# A minibinder for Sphingobacterium nicotinamide-nucleotide amidase

The target is nicotinamide-nucleotide amidase from Sphingobacterium, possibly a single domain of it.

Target sequence: MKRKIDEPAMHRCGEYLAERGLKLMCAESMTAGFLSSTWALEVCSGNYYLGSIVCYDDSIKKNLLGIPQSILDAHTAESIETTLALVEGLEKLVADADVYVAVTGLAFDSPNPNQHRPVGTVYYVFSYRGKRKVFEKHFEGNAGAILIQTCNSIYADLYKWIQQFN

Starting binder: SKKELLEELEEDFDEIRAQFVRRVRRAAKQAAEAAREEGDEEEAELAPEQAELPLANFNRNLRRIYQQARQSILKSDES

A model of the two together, with the target as the first chain:
Amino acid sequence: MKRKIDEPAMHRCGEYLAERGLKLMCAESMTAGFLSSTWALEVCSGNYYLGSIVCYDDSIKKNLLGIPQSILDAHTAESIETTLALVEGLEKLVADADVYVAVTGLAFDSPNPNQHRPVGTVYYVFSYRGKRKVFEKHFEGNAGAILIQTCNSIYADLYKWIQQFN
Amino acid sequence: SKKELLEELEEDFDEIRAQFVRRVRRAAKQAAEAAREEGDEEEAELAPEQAELPLANFNRNLRRIYQQARQSILKSDES
Repeated sequence: MKRKIDEPAMHRCGEYLAERGLKLMCAESMTAGFLSSTWALEVCSGNYYLGSIVCYDDSIKKNLLGIPQSILDAHTAESIETTLALVEGLEKLVADADVYVAVTGLAFDSPNPNQHRPVGTVYYVFSYRGKRKVFEKHFEGNAGAILIQTCNSIYADLYKWIQQFN
Repeated sequence: SKKELLEELEEDFDEIRAQFVRRVRRAAKQAAEAAREEGDEEEAELAPEQAELPLANFNRNLRRIYQQARQSILKSDES
């Protein structure tokens, strides 16, 4: 079954952020720029979207976002612990944002022999003014289906979550 | 089968690309309309070309993911 970007969910999330003047910054790994591309094309994006760090390679996670090697060794790059650390690094790097999103996961088999999580495992973390929410998702299908489901799930979950702080 | 998995992968990625192209074209059209409303005909004429960078970036990112997913399928052990 083919999946599509949920444009209404994307727009609802973006419009909510724009109307409240909230600035969004993201860190993405498995989505390799796909998430940032979909954010940038949301019609209100110029009013809320600051940008993304594509930290696909572990060296970028370490050198730019300050992830300790010990976290990567202990938990792998696709883990709750790494995803939380990405948000922390993003908060330090871009302190002026209001909302932070980080995502890791497996759209295809990992080359890391220590990675045992199944393909389709996705972690994302939201941060808003010190409050954080961790998500673990398990999506079916090939890499394309996993990418689409990840984006759609983030739009819906962020919209639902951020409303709790009004 | 590997053949079925590869066909599905290609079809899904072709559809993702098509959806993105449609969204970029819609955004460029809206930008051109907004520029004309403000009387900026020169900006309205440039809006389609300004869509080329996000298309190129998206295609590059999408191709990278596709190739890794394809290699994962090709390397998998069929039993």

All structures and changes in binding described here are computed predictions, not measurements.

## Helix 1 and its partners on helix 2

Trial 1 makes D12->S in binder helix 1, where the aspartate lies against target N142 and hydrogen-bonds to it. The variant outperforms the starting design in silico and becomes the reference, the best design so far, on which subsequent trials build. Serine only grazes N142, G144 and A145, so a small, uncharged side chain may simply fit this spot more easily.

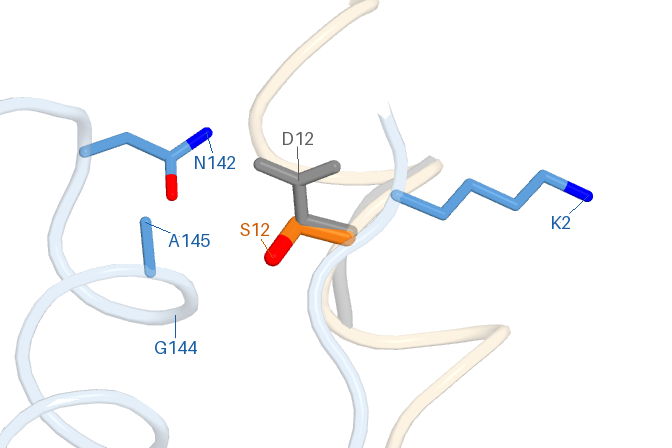
D12->S beside target N142, G144 and A145, with the old side chain gray, the new one orange and target residues blue. Only one of the repeated predictions is pictured each time, with dashes for its possible hydrogen bonds; the text follows the consensus of the predictions, so the two can differ.

Trial 2 combines I16->V, R26->K and R64->F. Binder I16 sits against target F34, G144 and I148, R26 forms a salt bridge with target E7, and R64 rests on target Y56. The set is predicted to be severely damaging, and no reliable complex emerges. Shortening I16 could leave a hydrophobic gap, but the three effects cannot be separated.

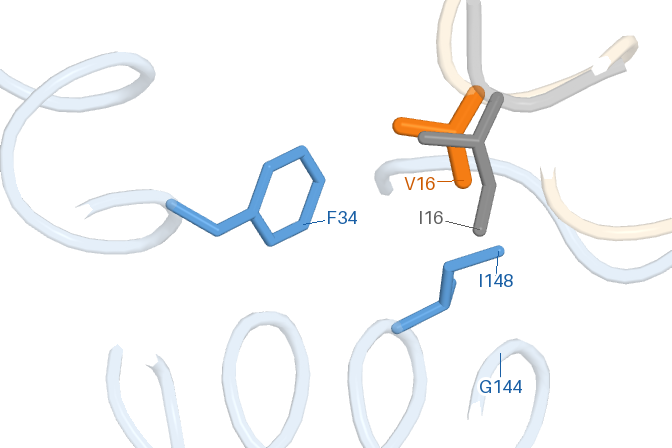
I16->V with target F34, G144 and I148.

Trial 3 brings together L9->R, R23->D and A69->R. The leucine contacts target N142, the arginine pairs with target E7 and touches L41, and the alanine meets target F108. This variant underperforms badly in silico, with no trustworthy placement on the target. Aspartate might repel E7, though either new arginine could also be responsible.

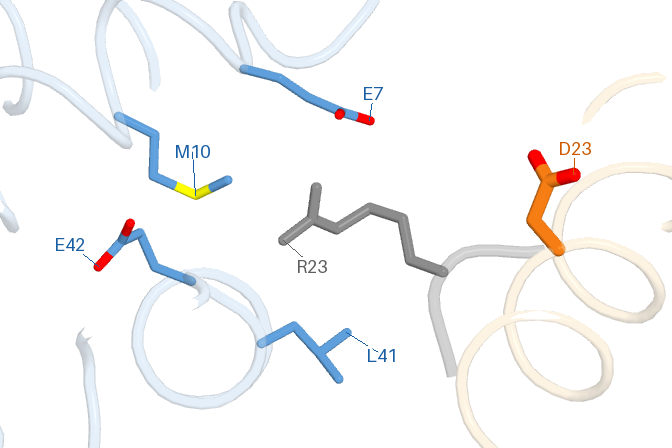
R23->D, laid onto the earlier pose, near target E7, M10, L41 and E42.

Trial 4 tries S12->K, replacing the serine that skims target N142, G144 and A145. A much weaker binder is expected, and its position on the target is uncertain. Together with trial 1, this suggests little room here for a long or charged side chain.

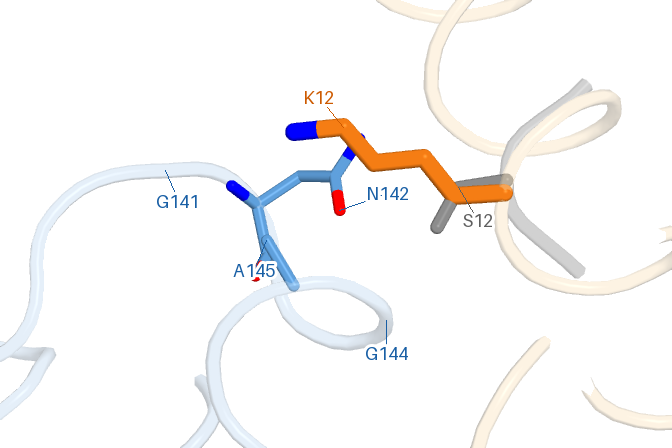
S12->K, laid onto the earlier pose, near target G141, N142, G144 and A145.

Trial 5 makes L9->S alone, at the leucine lying against target N142. The modelled interaction gets far weaker, leaving no dependable binding geometry. Leucine's bulk probably helps seat this end of helix 1, or stabilizes the binder itself.

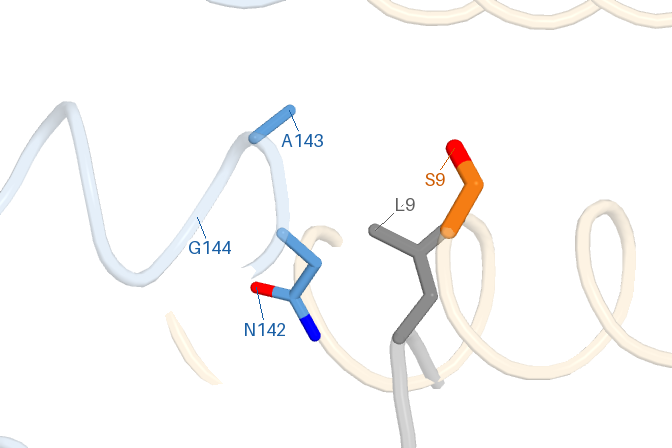
L9->S with target N142, A143 and G144.

## The F108 loop and the surface around E7 and F34

In trial 6, A69->S alters the helix 2 alanine that touches target F108. The variant underperforms the reference in silico. Serine keeps that contact, so the cost may come from placing a hydroxyl against an aromatic ring, or from serine's lower helix propensity.

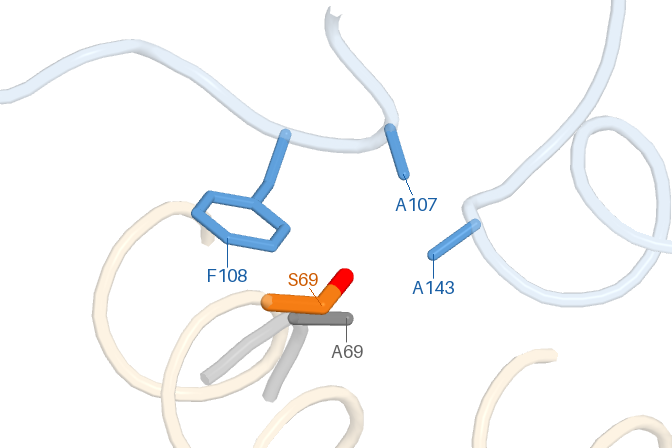
A69->S with target A107, F108 and A143.

Trial 7 combines R23->M, Q30->R and F58->Q. Binder R23 bridges to target E7 and touches L41, Q30 has no persistent partner, and F58 lies on target F34 and S37. The combination is predicted to be strongly advantageous and becomes the reference. M23 nestles among target E7, M10, T38 and L41, R30 reaches V43, and Q58 stays on F34. Binder Q19 also trades a hydrogen bond to the target R3 backbone for one to E7. Broader nonpolar contact at position 23 may outweigh the lost salt bridge, but this trial cannot apportion credit.

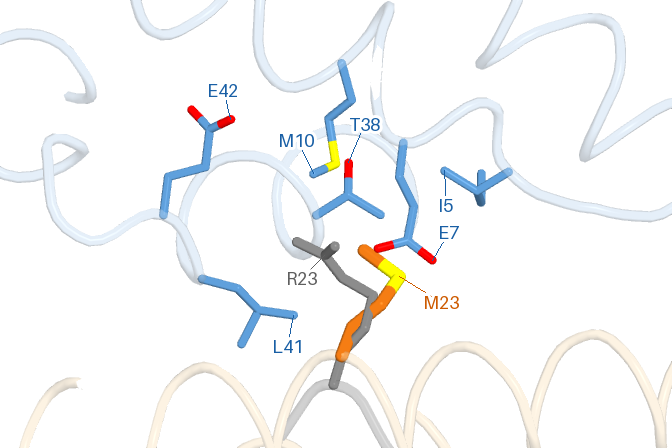
R23->M with target I5, E7, M10, T38, L41 and E42.

Trial 8 tests Q19->R. The glutamine touches target K4 and I5 and hydrogen-bonds to both E7 and the I5 backbone. The substitution is predicted to be highly damaging. Arginine makes a salt bridge with E7 and contacts I5 and F34, but the binder shifts: its F20 leaves target L41, and its M23 leaves E7 and M10. The new ion pair apparently cannot repay the disrupted packing and lost backbone bond.

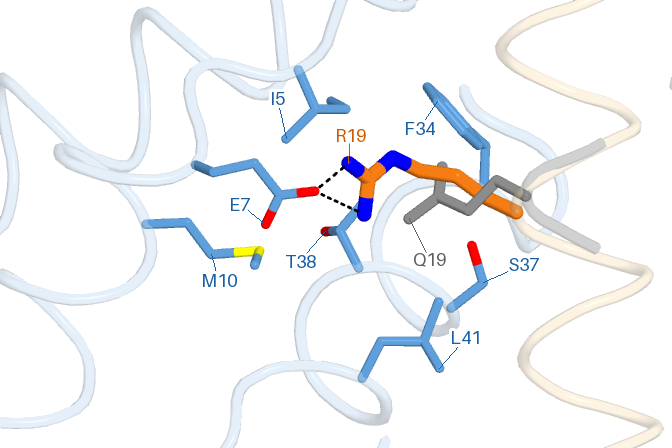
Q19->R, with the old binder laid onto the new pose, near target I5, E7, F34 and L41.

## Along helix 2

Trial 9 introduces S72->R, where serine only brushes target F108 and D109. Predicted binding is essentially unchanged, and the reference stays. Arginine contacts F108, D109 and P111, forming a salt bridge to D109 and a hydrogen bond to its backbone. These may gain little at the interface's edge, where water competes and a flexible side chain must be immobilized.

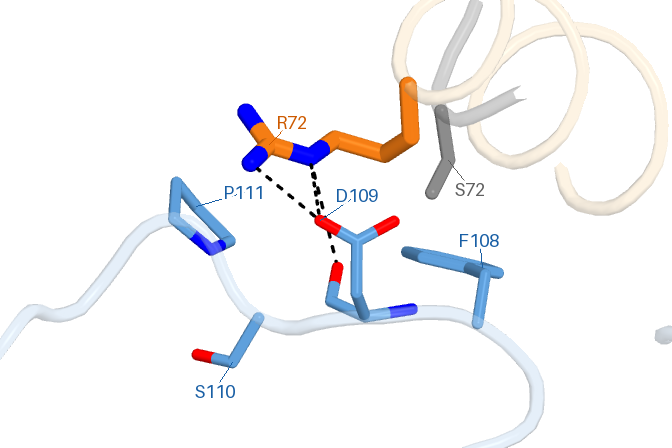
S72->R with target F108, D109, S110 and P111.

Trial 10, N61->A, removes an amide that hydrogen-bonds to the backbone of target A32. The change is predicted to be tolerated, without displacing the reference. Alanine scarcely reaches A32, suggesting that the bond is dispensable.

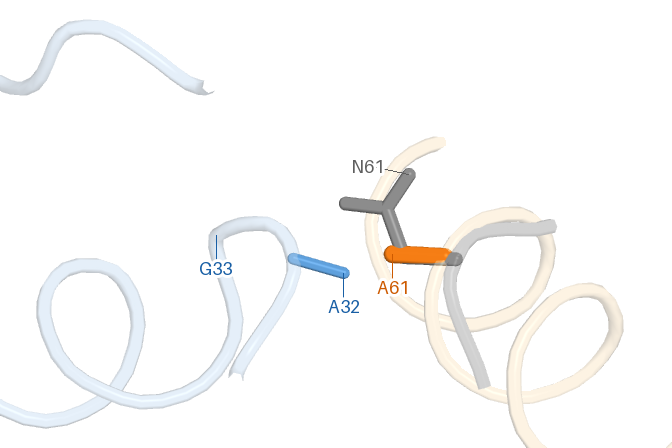
N61->A with target A32 and G33.

Trial 11 makes L62->I at a leucine resting on target F34. The two designs perform alike in silico, so leucine is kept. Isoleucine also meets F34, and either hydrophobic shape seems adequate.

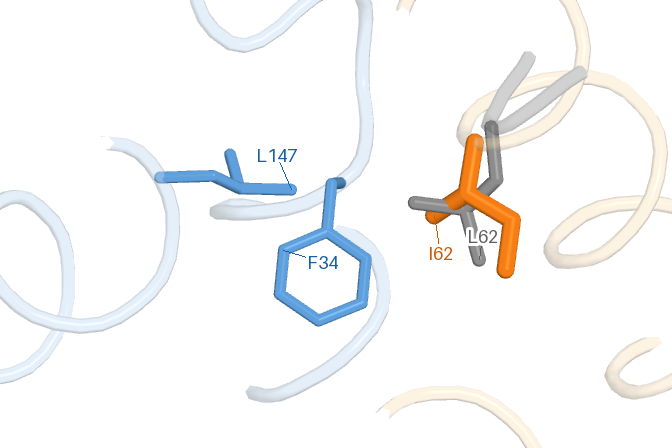
L62->I with target F34 and L147.

In trial 12, R64->P replaces the arginine lying against target Y56. The modelled interaction is about as strong as before, and R64 remains. Proline still touches Y56, implying that the positive charge matters little. Since proline usually disrupts helices, I would be cautious about generalizing this tolerance.

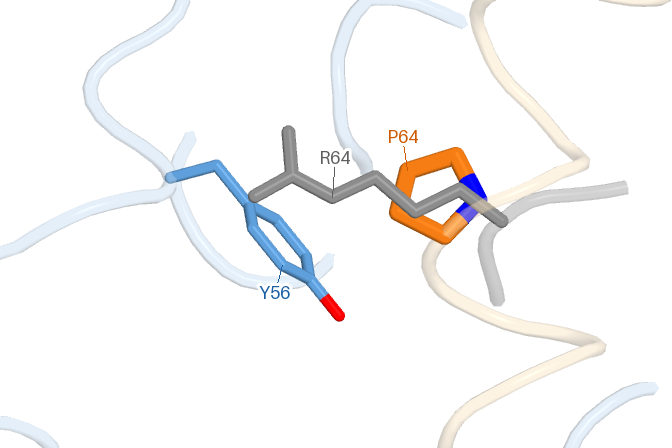
R64->P with target Y56.

## The F34 to L41 helix and the A32 patch

Trial 13 makes F20->W in helix 1, where phenylalanine contacts target F34, S37, T38 and L41. The variant is expected to be a stronger binder and becomes the reference. Tryptophan covers S37, T38 and L41 but leaves F34. Meanwhile binder A27 reaches L41, M23 reaches I5, and Q58 hydrogen-bonds to the F34 backbone. The larger ring plausibly settles both binder helices more snugly against the target.

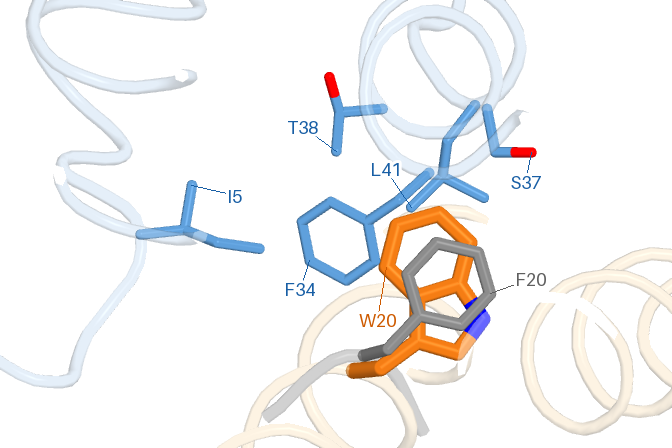
F20->W with target I5, F34, S37, T38 and L41.

Trial 14 tries I65->F, at the helix 2 isoleucine touching target A32 and L147. The modelled interaction gets weaker. Phenylalanine reaches A107, F108, A143 and L147 but gives up A32, while binder N61 loses its packing with A32 and G33, and Q58 its backbone hydrogen bond. The ring may be wedging helix 2 away from that stretch.

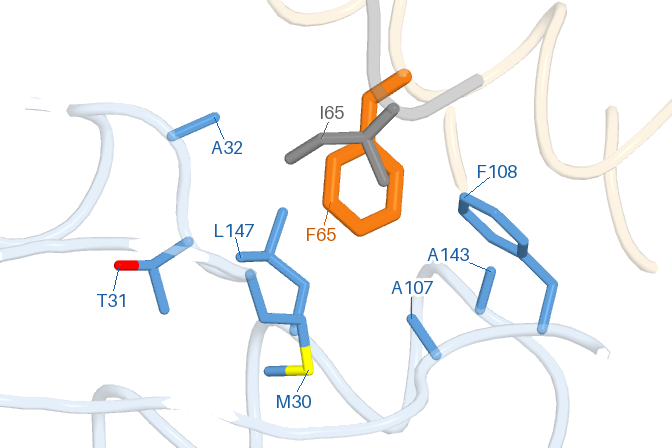
I65->F with target A32, A107, F108, A143 and L147.

Trial 15, Q58->F, restores the starting residue in place of the glutamine that contacts target F34 and bonds to its backbone. The reversal underperforms in silico. Phenylalanine still touches F34 but cannot form that bond, and binder L62 loses contact with F34. Glutamine is therefore favored alongside W20, perhaps because it supplies a polar anchor with less crowding.

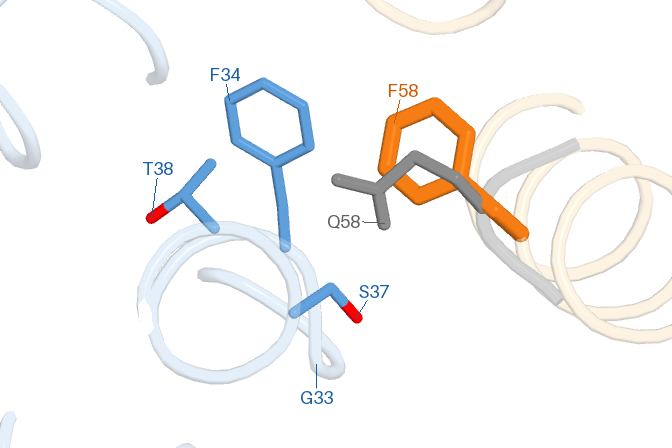
Q58->F with target G33, F34, S37 and T38.

## Positions across both helices

Trial 16 makes N59->E at a helix 2 position with no lasting target contact. The substitution is predicted to be neutral and is not retained. Glutamate finds no partner either, which probably explains the indifference.

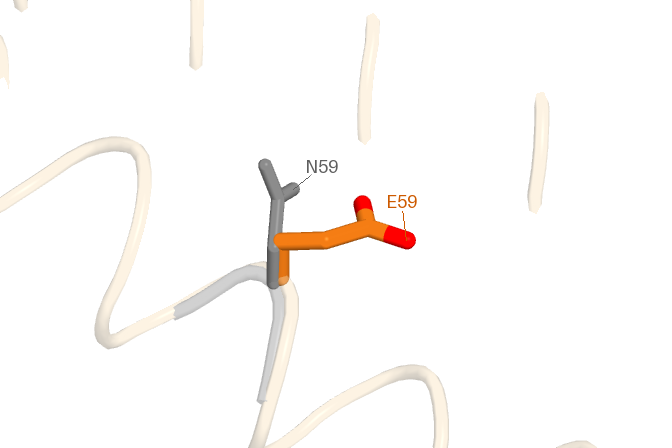
N59->E, with no target residue close enough to be drawn.

Trial 17 joins E8->D, I65->F and K75->R. Binder E8 makes a backbone hydrogen bond with target N142, I65 touches target A32 and L147, and K75 has no regular partner. A weaker binder is expected. D8 adds a salt bridge to target R3 and further hydrogen bonding to N142, while R75 remains unengaged. F65 repeats the rearrangement of trial 14, making it the likeliest cause, although the other substitutions are untested alone.

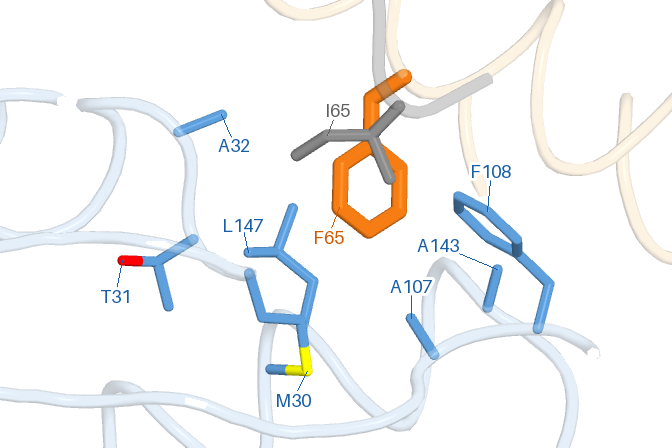
I65->F in the combined variant, with target A32, A107, F108, A143 and L147.

Trial 18 tests E15->G, at a helix 1 glutamate with no consistent target contact in the reference. The substitution is predicted to be damaging. Glycine makes no contact either, and binder Q58 loses its bond to the target F34 backbone. Local contacts do not explain this, but glycine may loosen the helix.

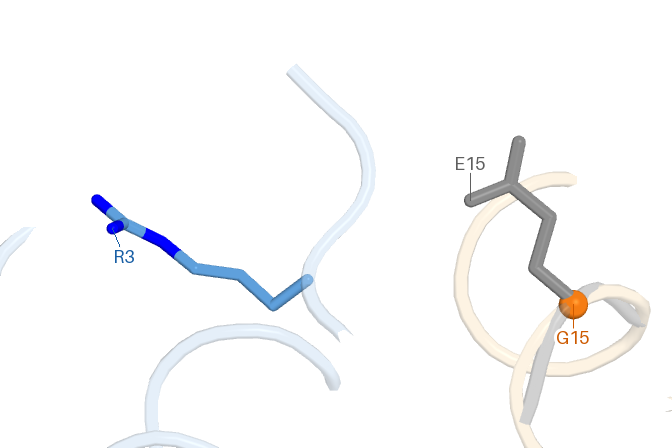
E15->G with target R3.

## What the target asks of a binder

The best design comes from trial 13 and carries D12->S, F20->W, R23->M, Q30->R and F58->Q. It far outperforms the starting design in silico, with a confidently modelled interface.

Final binder: SKKELLEELEESFDEIRAQWVRMVRRAAKRAAEAAREEGDEEEAELAPEQAELPLANQNRNLRRIYQQARQSILKSDES

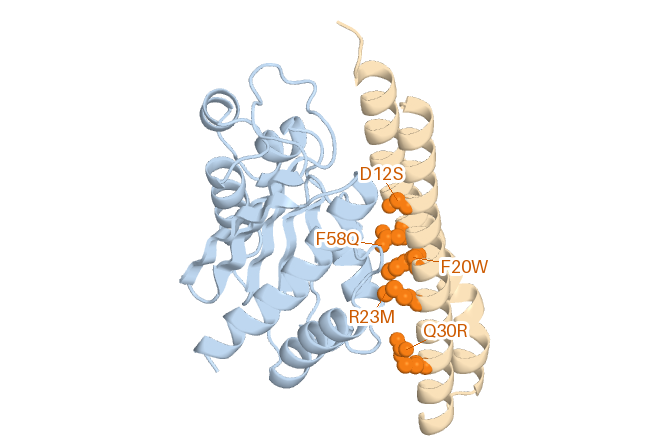
The final complex, with the target pale blue, the binder pale orange and side chains that differ from the start as orange spheres.

On helix 1, the predictions favor leucine at 9 and a small, neutral residue at 12, both beside target N142, and glutamine at 19 to bond with the target's I5 backbone and E7. They favor a large aromatic at 20, with tryptophan covering target S37, T38 and L41. Binder F13, I16 and M23 extend the hydrophobic face, and R26 pairs with target E7, although their individual contributions are not isolated.

On helix 2, they favor glutamine at 58 and a branched aliphatic residue at 62 against target F34, isoleucine at 65 against A32 and L147, and alanine at 69 against F108. Positions 59, 61, 64 and 72 accept the substitutions tried.

The predictions argue against serine at 9 or 69, lysine at 12, glycine at 15, arginine at 19 and phenylalanine at 58 or 65. Added salt bridges bring no predicted gain in these trials, and well-fitted side chains that keep both helices seated appear to matter more.